Side-chain swaps in an antibody against a DNA repair methyltransferase

The target is methylated-DNA--[protein]-cysteine S-methyltransferase, which repairs DNA by moving an alkyl group from guanine onto one of its own cysteines. The site is a largely helical surface, bordered by strands and loops, where charged and aromatic side chains lie close together. The binder is an antibody Fv. All structures and binding outcomes described here are computed, and none has been measured in a laboratory.

Target sequence: MANEIVYGFAETPFGTIIVARTIDGICDLQFLGWNRMEVIHELASHWGVYTPTTQNDLMADTVKRVIFDEYDHPLKLDLQGTDFQKKVWSELLKVKKGETLSYQELAERIDQPKAVRAVASAVAENRIAMLVPCHRIIHKDGTTGEYHWGRELKKQLLEWEKKTVDNA

Starting antibody: VH: EVQLVQSGAEVKKPGESLKISCKGSGYSFELNGIGWVRQMPGKGLEWMGIIYPFFNWIRYSPSFQGQVTISADKSITTAYLQWSSLKASDTAMYYCARVGKFIRADYWGQGTLVTVSS VL: DIVMTQTPLSSPVTLGQPASISCRSSQSNEGDYVLPHISWLQQRPGQPPRLLIYDVSNRFSGVPDRFSGSGAGTDFTLKISRVEAEDVGVYYCMQDFNDLFTFGGGTKVEIK

Structure prediction before any mutation:
């Protein structure tokens, strides 16, 4: 039975992350703002049919290096959600480092221009930080907006991404 | 072309402070790490910690947490290793190494010999 | 905590003969999404360390082809196909994990 979640922790300049995967790919990536046991319990509660049975911090370190050190290593994603959520998240994958979109623009890209509120909800419900780049969606007036893992962190990530692209 | 140039040898007494430097050139200093390595007389390399200057983010090896201070000045592309109060057991060679994006610890400084004796 | 164990501690070698140095990691470097960031350094007498091999088997720029690396899982090997006089020194394996490096204890290569 392939109902196992492998999880691990890595340290980044932006804080500690937890990374989780199923047999099908990375299903969860979160910046820790809180107690690690609370995050593990939330992971177990959310992924109910899976049991987080194996801790593998080398896996988390590899994913961190792909994201933050730009190591060229393919990662599969296990996007689990409604059809609408997956449509939104799949379009997020096309937003490149150093780029941003408004929520309205994202709604237009999925051919749902009247569904901006629903798009914003799907963006907020993303569980895979950075790899599904919800931090790149901002308000039309250019303000950063909210972020699941904190507004200040979102601002820092965007600034780092812009600096990295500008120096490339 | 990548170069790490360290400050010169130091002879100190126990209780004195010391700050040694590592100047990087030929690459994007702020977007790469600088690590510090101790080699005590007789053997072994020991990782002390790393700084990523862009965020002033520092990670110490557990053995060195609270024992030294790592810092950097991006404007002059220089990383530092500092003691507030030297001990005779701090007598060692100290190296800096660049931690690149893809190839880690790829370039090393020439070393700084620190001698602490009463 | 990852521990890197090197053997032998000393490897006296006749000039022109091969040398082989082993490194064992306390944790497996095999599995889904696990990159084997195992490297080899050379430190000649009186000199700083120098990168020879990165990611198990890739020679760093300027490293002669008599140096080769191999391994998987927990076991890794550096080979020198024909030892030359300038190869005298101490060799270290290392692993980068979570922005901390763990070094092996070193292997001294010397000419008999």

Residues are numbered sequentially along each chain, not by an antibody scheme. At the start, the first and second heavy-chain loops cover target Glu11 to Phe14 and the helix bearing Trp160 and Lys163. The third heavy-chain loop and the light chain mainly meet target Asp57 to Leu75. Each round makes its swaps in the running best and is judged against it.

1. Heavy-chain F54P replaces a CDR-H2 phenylalanine that rests against target Trp160 and Lys163. The swap is a large predicted loss for binding, and the starting design remains the running best. No reliable pose emerges. Proline removes the aromatic ring and restricts the backbone, and either change could be responsible.

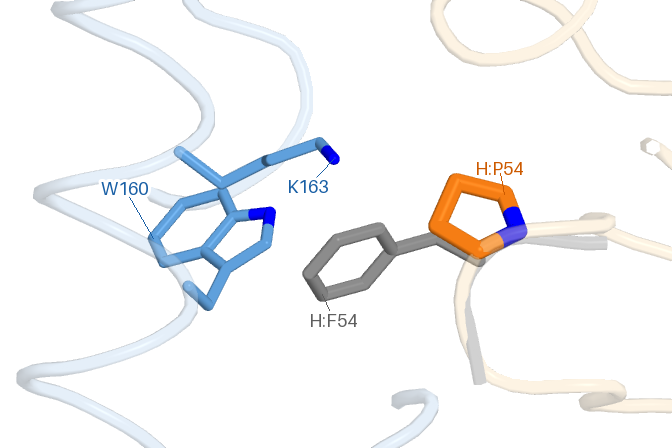
Heavy-chain F54P is laid onto the earlier pose beside target Trp160 and Lys163, with the old side chain gray, the new one orange and target residues blue. These views use one predicted model apiece and draw its polar contacts as dashes; the text follows the consensus of the predictions, so the two can differ.

2. Heavy-chain R104E + light-chain D96E alters both CDR3 loops. Arg104 forms a salt bridge with target Asp69 while lying against the like-charged target Arg65, and Asp96 pairs with that same arginine. Predicted binding strength seems far lower than for the running best, so the pair is dropped. The complex cannot be modelled with confidence. Glu104 may repel Asp69, or the longer Glu96 may fit poorly against Arg65.

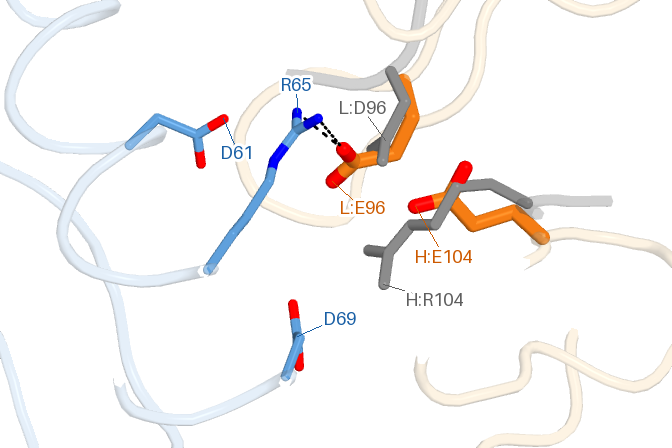
Heavy-chain R104E + light-chain D96E is shown with target Asp61, Arg65 and Asp69.

3. Light-chain H37L replaces a CDR-L1 histidine that hydrogen-bonds to target Arg65 and lies against both it and Tyr71. The swap helps computed binding and is carried forward. Leucine keeps the packing without the hydrogen bond. Elsewhere, light-chain Asp99 gains a salt bridge to target Arg65, light-chain Asn98 a hydrogen bond to target Lys64, and heavy-chain Phe102 a backbone hydrogen bond to target Tyr71, while light-chain Tyr33 leaves target Met59. A nonpolar side chain may suit the tyrosine ring and the arginine's stem, leaving the charged tip free to pair with a carboxylate.

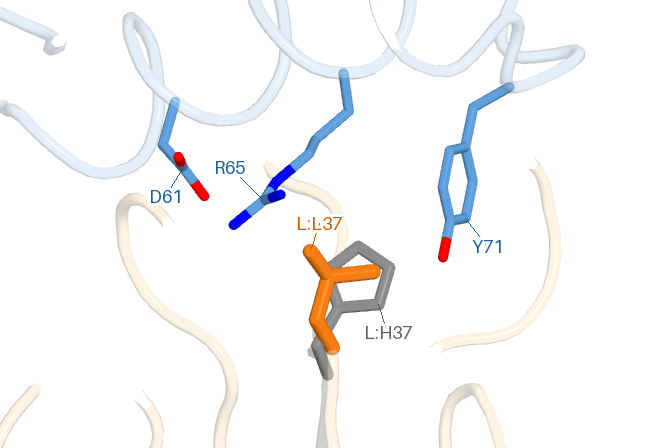
Light-chain H37L is shown with target Asp61, Arg65 and Tyr71.

4. Heavy-chain L31H+F55M changes Leu31 in CDR-H1, which touches target Lys163 and Asn167, and Phe55 in CDR-H2, which sits against target Pro13, Phe14 and Trp160. Predicted affinity is sharply reduced, and neither swap is kept. His31 only grazes Asn167, and Met55 loses Pro13. The salt bridges from heavy-chain Glu30 and Arg104 to target Lys163 and Asp69 also disappear, although CDR-L1 gains contacts. Poorer nonpolar packing is a plausible cause, but it cannot be assigned to either swap alone.

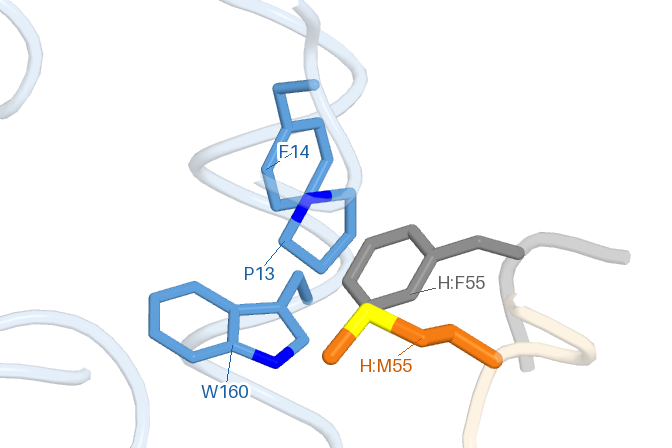
Heavy-chain F55M is shown with target Pro13, Phe14 and Trp160.

5. Heavy-chain L31I + light-chain N98V again changes the leucine beside target Lys163 and Asn167. Asn98, in CDR-L3, hydrogen-bonds to target Lys64 and the backbone of Glu11, and through its own backbone to Asp61. Modelled affinity turns out much lower, and the running best stands. There is no dependable pose to inspect. Valine cannot make asparagine's side-chain hydrogen bonds, and both new residues branch near the backbone, which might strain their loops.

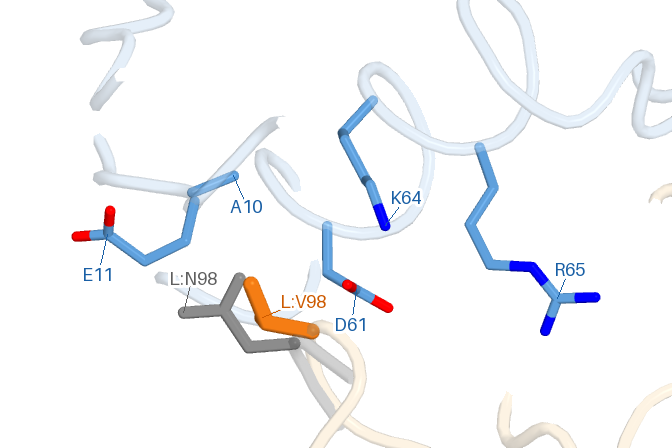
Light-chain N98V is shown with target Glu11, Asp61 and Lys64.

6. Heavy-chain W57F shrinks a CDR-H2 tryptophan that lies across target Glu11, Thr12 and Pro13. The variant is predicted to be a severely compromised binder and is set aside. Its placement on the target is uncertain, but the smaller ring probably covers this stretch less well than the broad indole.

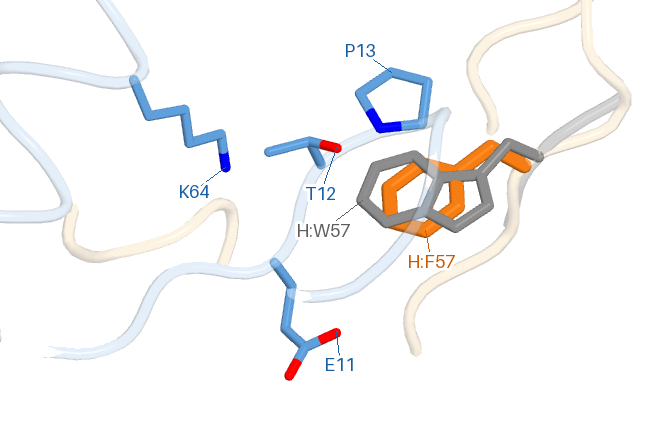
Heavy-chain W57F is shown with target Glu11, Thr12 and Pro13.

7. Heavy-chain W57H puts a small polar ring in place of the same tryptophan over target Glu11 to Pro13. This is a large loss for computed binding, so tryptophan stays. His57 touches Thr12 and Pro13 and hydrogen-bonds to the Thr12 backbone, but no longer reaches Glu11. Target Lys64 loses its bond to light-chain Asn98 and now lies near the like-charged heavy-chain Arg104. A hydrogen bond apparently cannot substitute for the indole's surface.

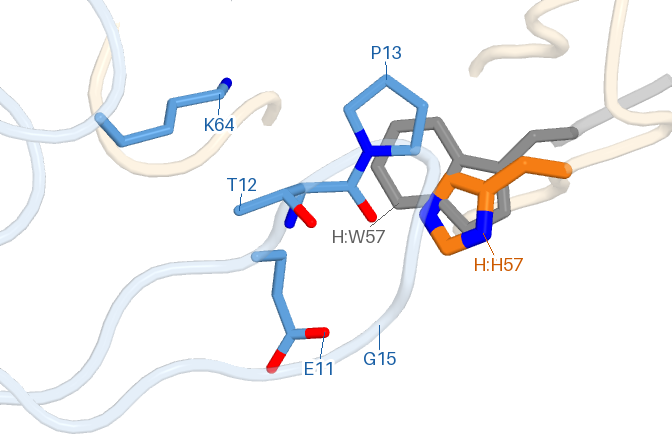
Heavy-chain W57H is shown with target Glu11, Thr12, Pro13 and Lys64.

8. Light-chain D55I+N98E replaces Asp55 in CDR-L2, now in faint contact with target Tyr71, and Asn98, bonded to target Glu11, Asp61 and Lys64. Binding is expected to be far weaker than for the running best, and both swaps are discarded. No trustworthy pose results. Glu98 would bring negative charge among the target's acids, which is a likely penalty, though Ile55 may also contribute.

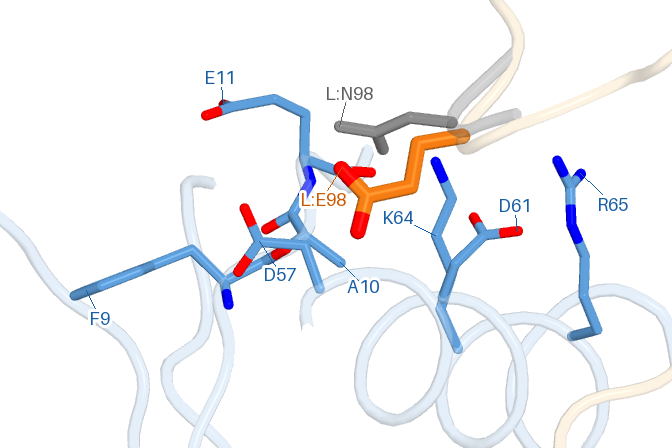
Light-chain N98E is laid onto the earlier pose near target Glu11, Asp57, Asp61 and Lys64.

9. Heavy-chain F102K replaces a CDR-H3 phenylalanine whose only steady contact in the running best is a backbone hydrogen bond to target Tyr71. The swap helps predicted binding and joins light-chain H37L in the running best. Lys102 retains that bond and adds packing against target Glu70. A flexible, positive side chain plausibly suits this acidic edge better than an idle ring, although no new salt bridge appears.

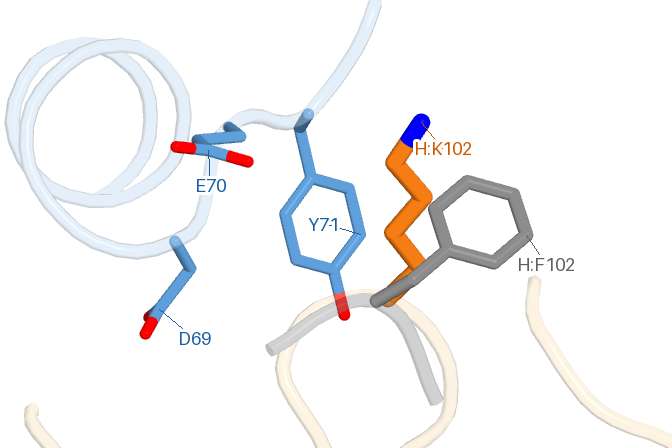
Heavy-chain F102K is shown with target Asp69, Glu70 and Tyr71.

10. Heavy-chain F54N+I103L removes the ring beside target Trp160 and Lys163 and changes a CDR-H3 isoleucine with no lasting target contact. Computed affinity is greatly reduced, and the pair is dropped. Asn54 loses Trp160 and scarcely reaches Lys163, while Leu103 remains out of steady contact. The salt bridges from heavy-chain Glu30 to target Lys163 and from light-chain Asp99 to target Arg65 both break. Together with round 1, this suggests a need for the ring, though Leu103 could have an indirect effect.

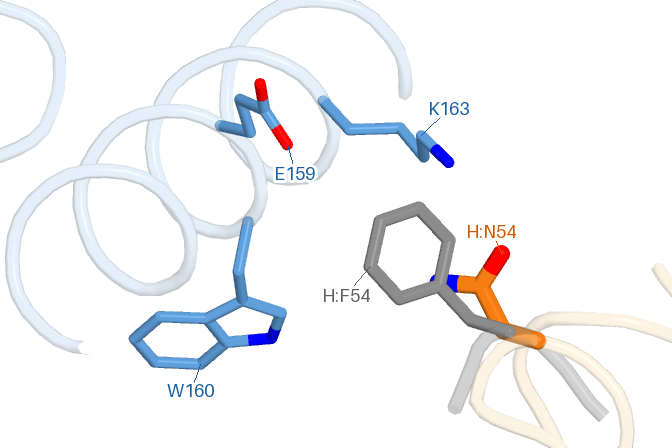
Heavy-chain F54N is shown with target Glu159, Trp160 and Lys163.

11. Heavy-chain R104W + light-chain F97H replaces the arginine paired with target Asp69 and a CDR-L3 phenylalanine lying along target Asp57, Leu58 and Asp61. Predicted affinity turns out far lower, leaving the running best unchanged. Without a reliable pose, the cause is open. Tryptophan adds bulk and cannot form the salt bridge, while histidine offers Leu58 a less hydrophobic partner.

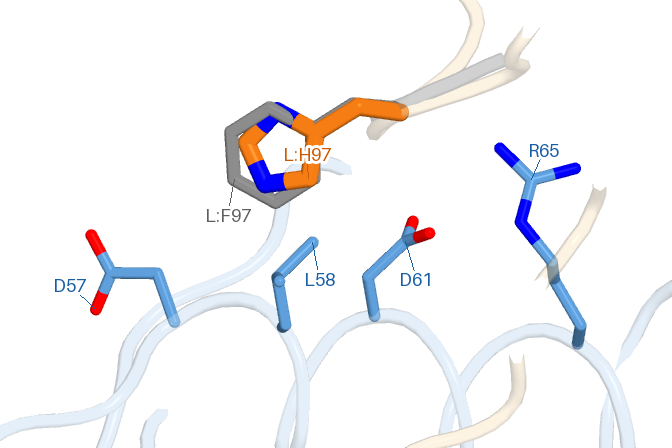
Light-chain F97H is shown with target Asp57, Leu58 and Asp61.

12. Light-chain D96Y exchanges the aspartate paired with target Arg65 for a large neutral ring. The variant behaves in the model as a badly compromised binder and is not kept. Its contacts cannot be assigned with confidence. Because this swap comes alone, it points to Asp96 itself, probably for its charge, its small size or both.

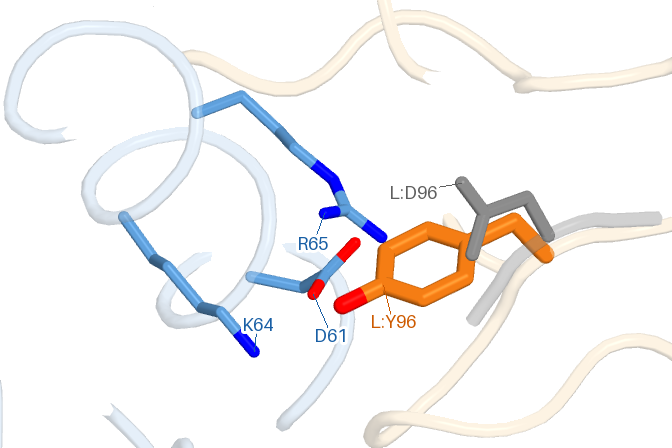
Light-chain D96Y is laid onto the earlier pose near target Asp61, Lys64 and Arg65.

13. Heavy-chain W57Y + light-chain V34Q changes the tryptophan over target Glu11 to Pro13 and a CDR-L1 valine touching target Leu58. The pair is a large predicted loss for binding and is set aside. No well-defined complex emerges. The result fits the preference for tryptophan in rounds 6 and 7, although polar glutamine beside Leu58 may carry its own cost.

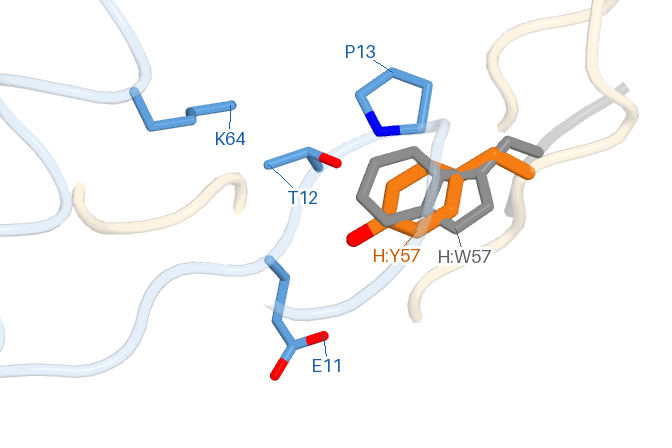
Heavy-chain W57Y is shown with target Glu11, Thr12 and Pro13.

14. Heavy-chain F54Y + light-chain S28Y adds a hydroxyl to the ring against target Trp160 and Lys163 and enlarges a CDR-L1 serine that just brushes target Leu58. Modelled binding strength seems higher than for the running best, and both swaps are carried forward. Each tyrosine makes the same contacts as the residue it replaces, so the contacts do not explain the gain, and neither swap can take sole credit. Unlike proline and asparagine, Tyr54 does preserve the aromatic surface.

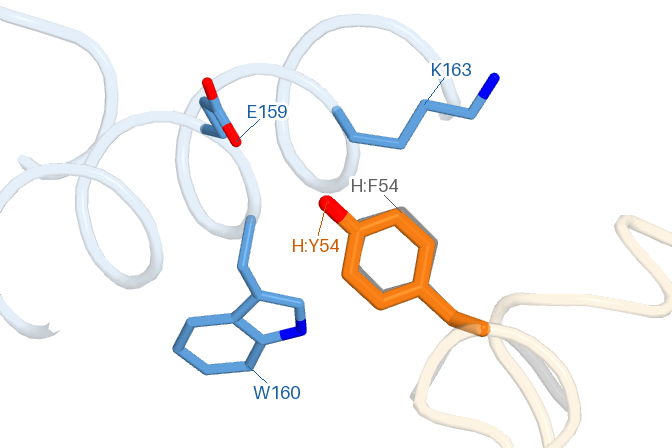
Heavy-chain F54Y is shown with target Glu159, Trp160 and Lys163.

15. Light-chain D32F+N98K replaces a CDR-L1 aspartate without a stable target contact and the asparagine bonded to target Glu11, Asp61 and Lys64. The pair helps computed binding and enters the running best. Phe32 lies against target Pro74 and Lys76, and both it and light-chain Val34 make backbone hydrogen bonds to target His73. Light-chain Tyr33 regains target Met59. Lys98 gives up Glu11 and Lys64, keeps the backbone bond to Asp61 and forms a salt bridge with target Asp57. Lysine may complement this acidic patch as valine and glutamate cannot, but the wider CDR-L1 contact could equally account for the gain.

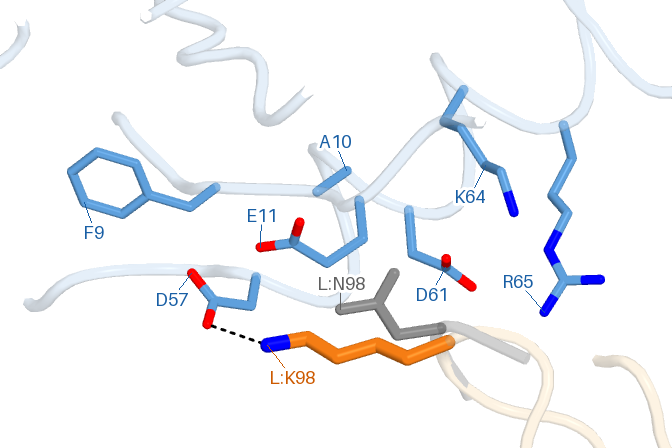
Light-chain N98K is shown with target Glu11, Asp57, Asp61 and Lys64.

16. Heavy-chain R59N shortens a CDR-H2 arginine that rests against target Glu11. Predicted affinity is steeply reduced, so arginine stays. The variant has no reliable pose. Asparagine may be too short to maintain the contact, and it removes positive charge near an acid, even though the original contact is not modelled as a salt bridge.

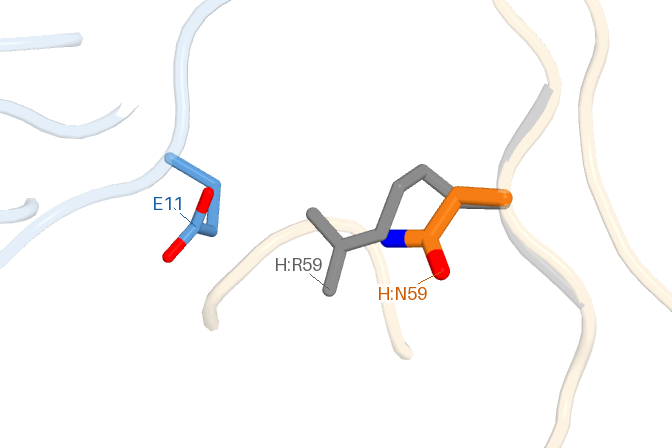
Heavy-chain R59N is laid onto the earlier pose beside target Glu11.

17. Light-chain N29E replaces a CDR-L1 asparagine in marginal contact with target Leu58. Computed affinity turns out about the same, and the swap is not adopted. Glu29 hydrogen-bonds to target Asn56, but light-chain Gln27 leaves Leu58 and light-chain Val34 loses its backbone bond to target His73. These changes may roughly cancel.

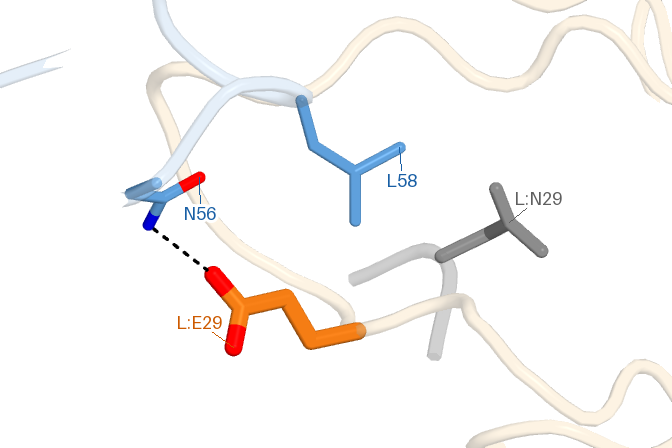
Light-chain N29E is shown with target Asn56 and Leu58.

The best design overall is the one from round 15, carrying heavy-chain F54Y+F102K and light-chain S28Y+D32F+H37L+N98K. It is predicted to bind far better than the start, and its interface is modelled with confidence.

Final antibody: VH: EVQLVQSGAEVKKPGESLKISCKGSGYSFELNGIGWVRQMPGKGLEWMGIIYPYFNWIRYSPSFQGQVTISADKSITTAYLQWSSLKASDTAMYYCARVGKKIRADYWGQGTLVTVSS VL: DIVMTQTPLSSPVTLGQPASISCRSSQYNEGFYVLPLISWLQQRPGQPPRLLIYDVSNRFSGVPDRFSGSGAGTDFTLKISRVEAEDVGVYYCMQDFKDLFTFGGGTKVEIK

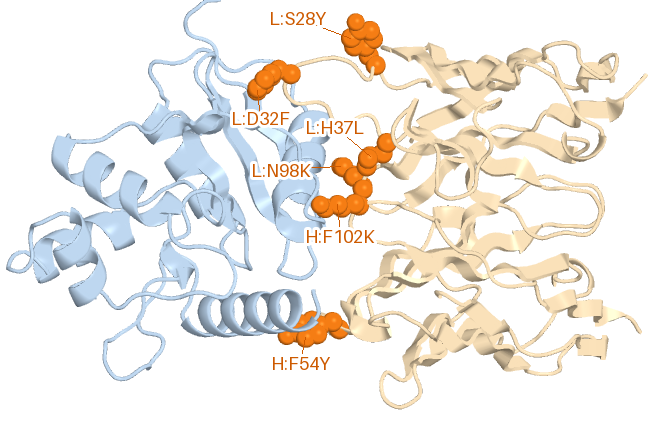
The whole final complex is shown with the target pale blue, the antibody pale orange and the side chains that differ from the start as orange spheres.

Against this target, the predictions favor an aromatic CDR-H2. Heavy-chain position 57 calls for tryptophan over target Glu11 to Pro13, with heavy-chain Arg59 alongside. Tyrosine or phenylalanine at heavy-chain 54 covers target Trp160 and Lys163, and phenylalanine at 55 spans target Pro13, Phe14 and Trp160.

Along the target's charged helix and the loop after it, the predictions favor complementary charges: light-chain Lys98 for target Asp57, light-chain Asp96 and Asp99 for target Arg65, heavy-chain Arg104 for target Asp69, and heavy-chain Lys101 and Lys102 near target Glu70. Nonpolar side chains complete the fit, with light-chain Leu37 against target Arg65 and Tyr71, light-chain Phe97 against target Leu58, and light-chain Phe32 against target Pro74. Single swaps support heavy-chain Trp57, Arg59 and Lys102 and light-chain Leu37 and Asp96 most directly, while the rest depend mainly on paired swaps or modelled contacts.

The predictions argue against shrinking or removing the CDR-H2 rings, shortening heavy-chain Arg59, disturbing the salt bridges to target Arg65 and Asp69, and placing acids opposite the target's own acids.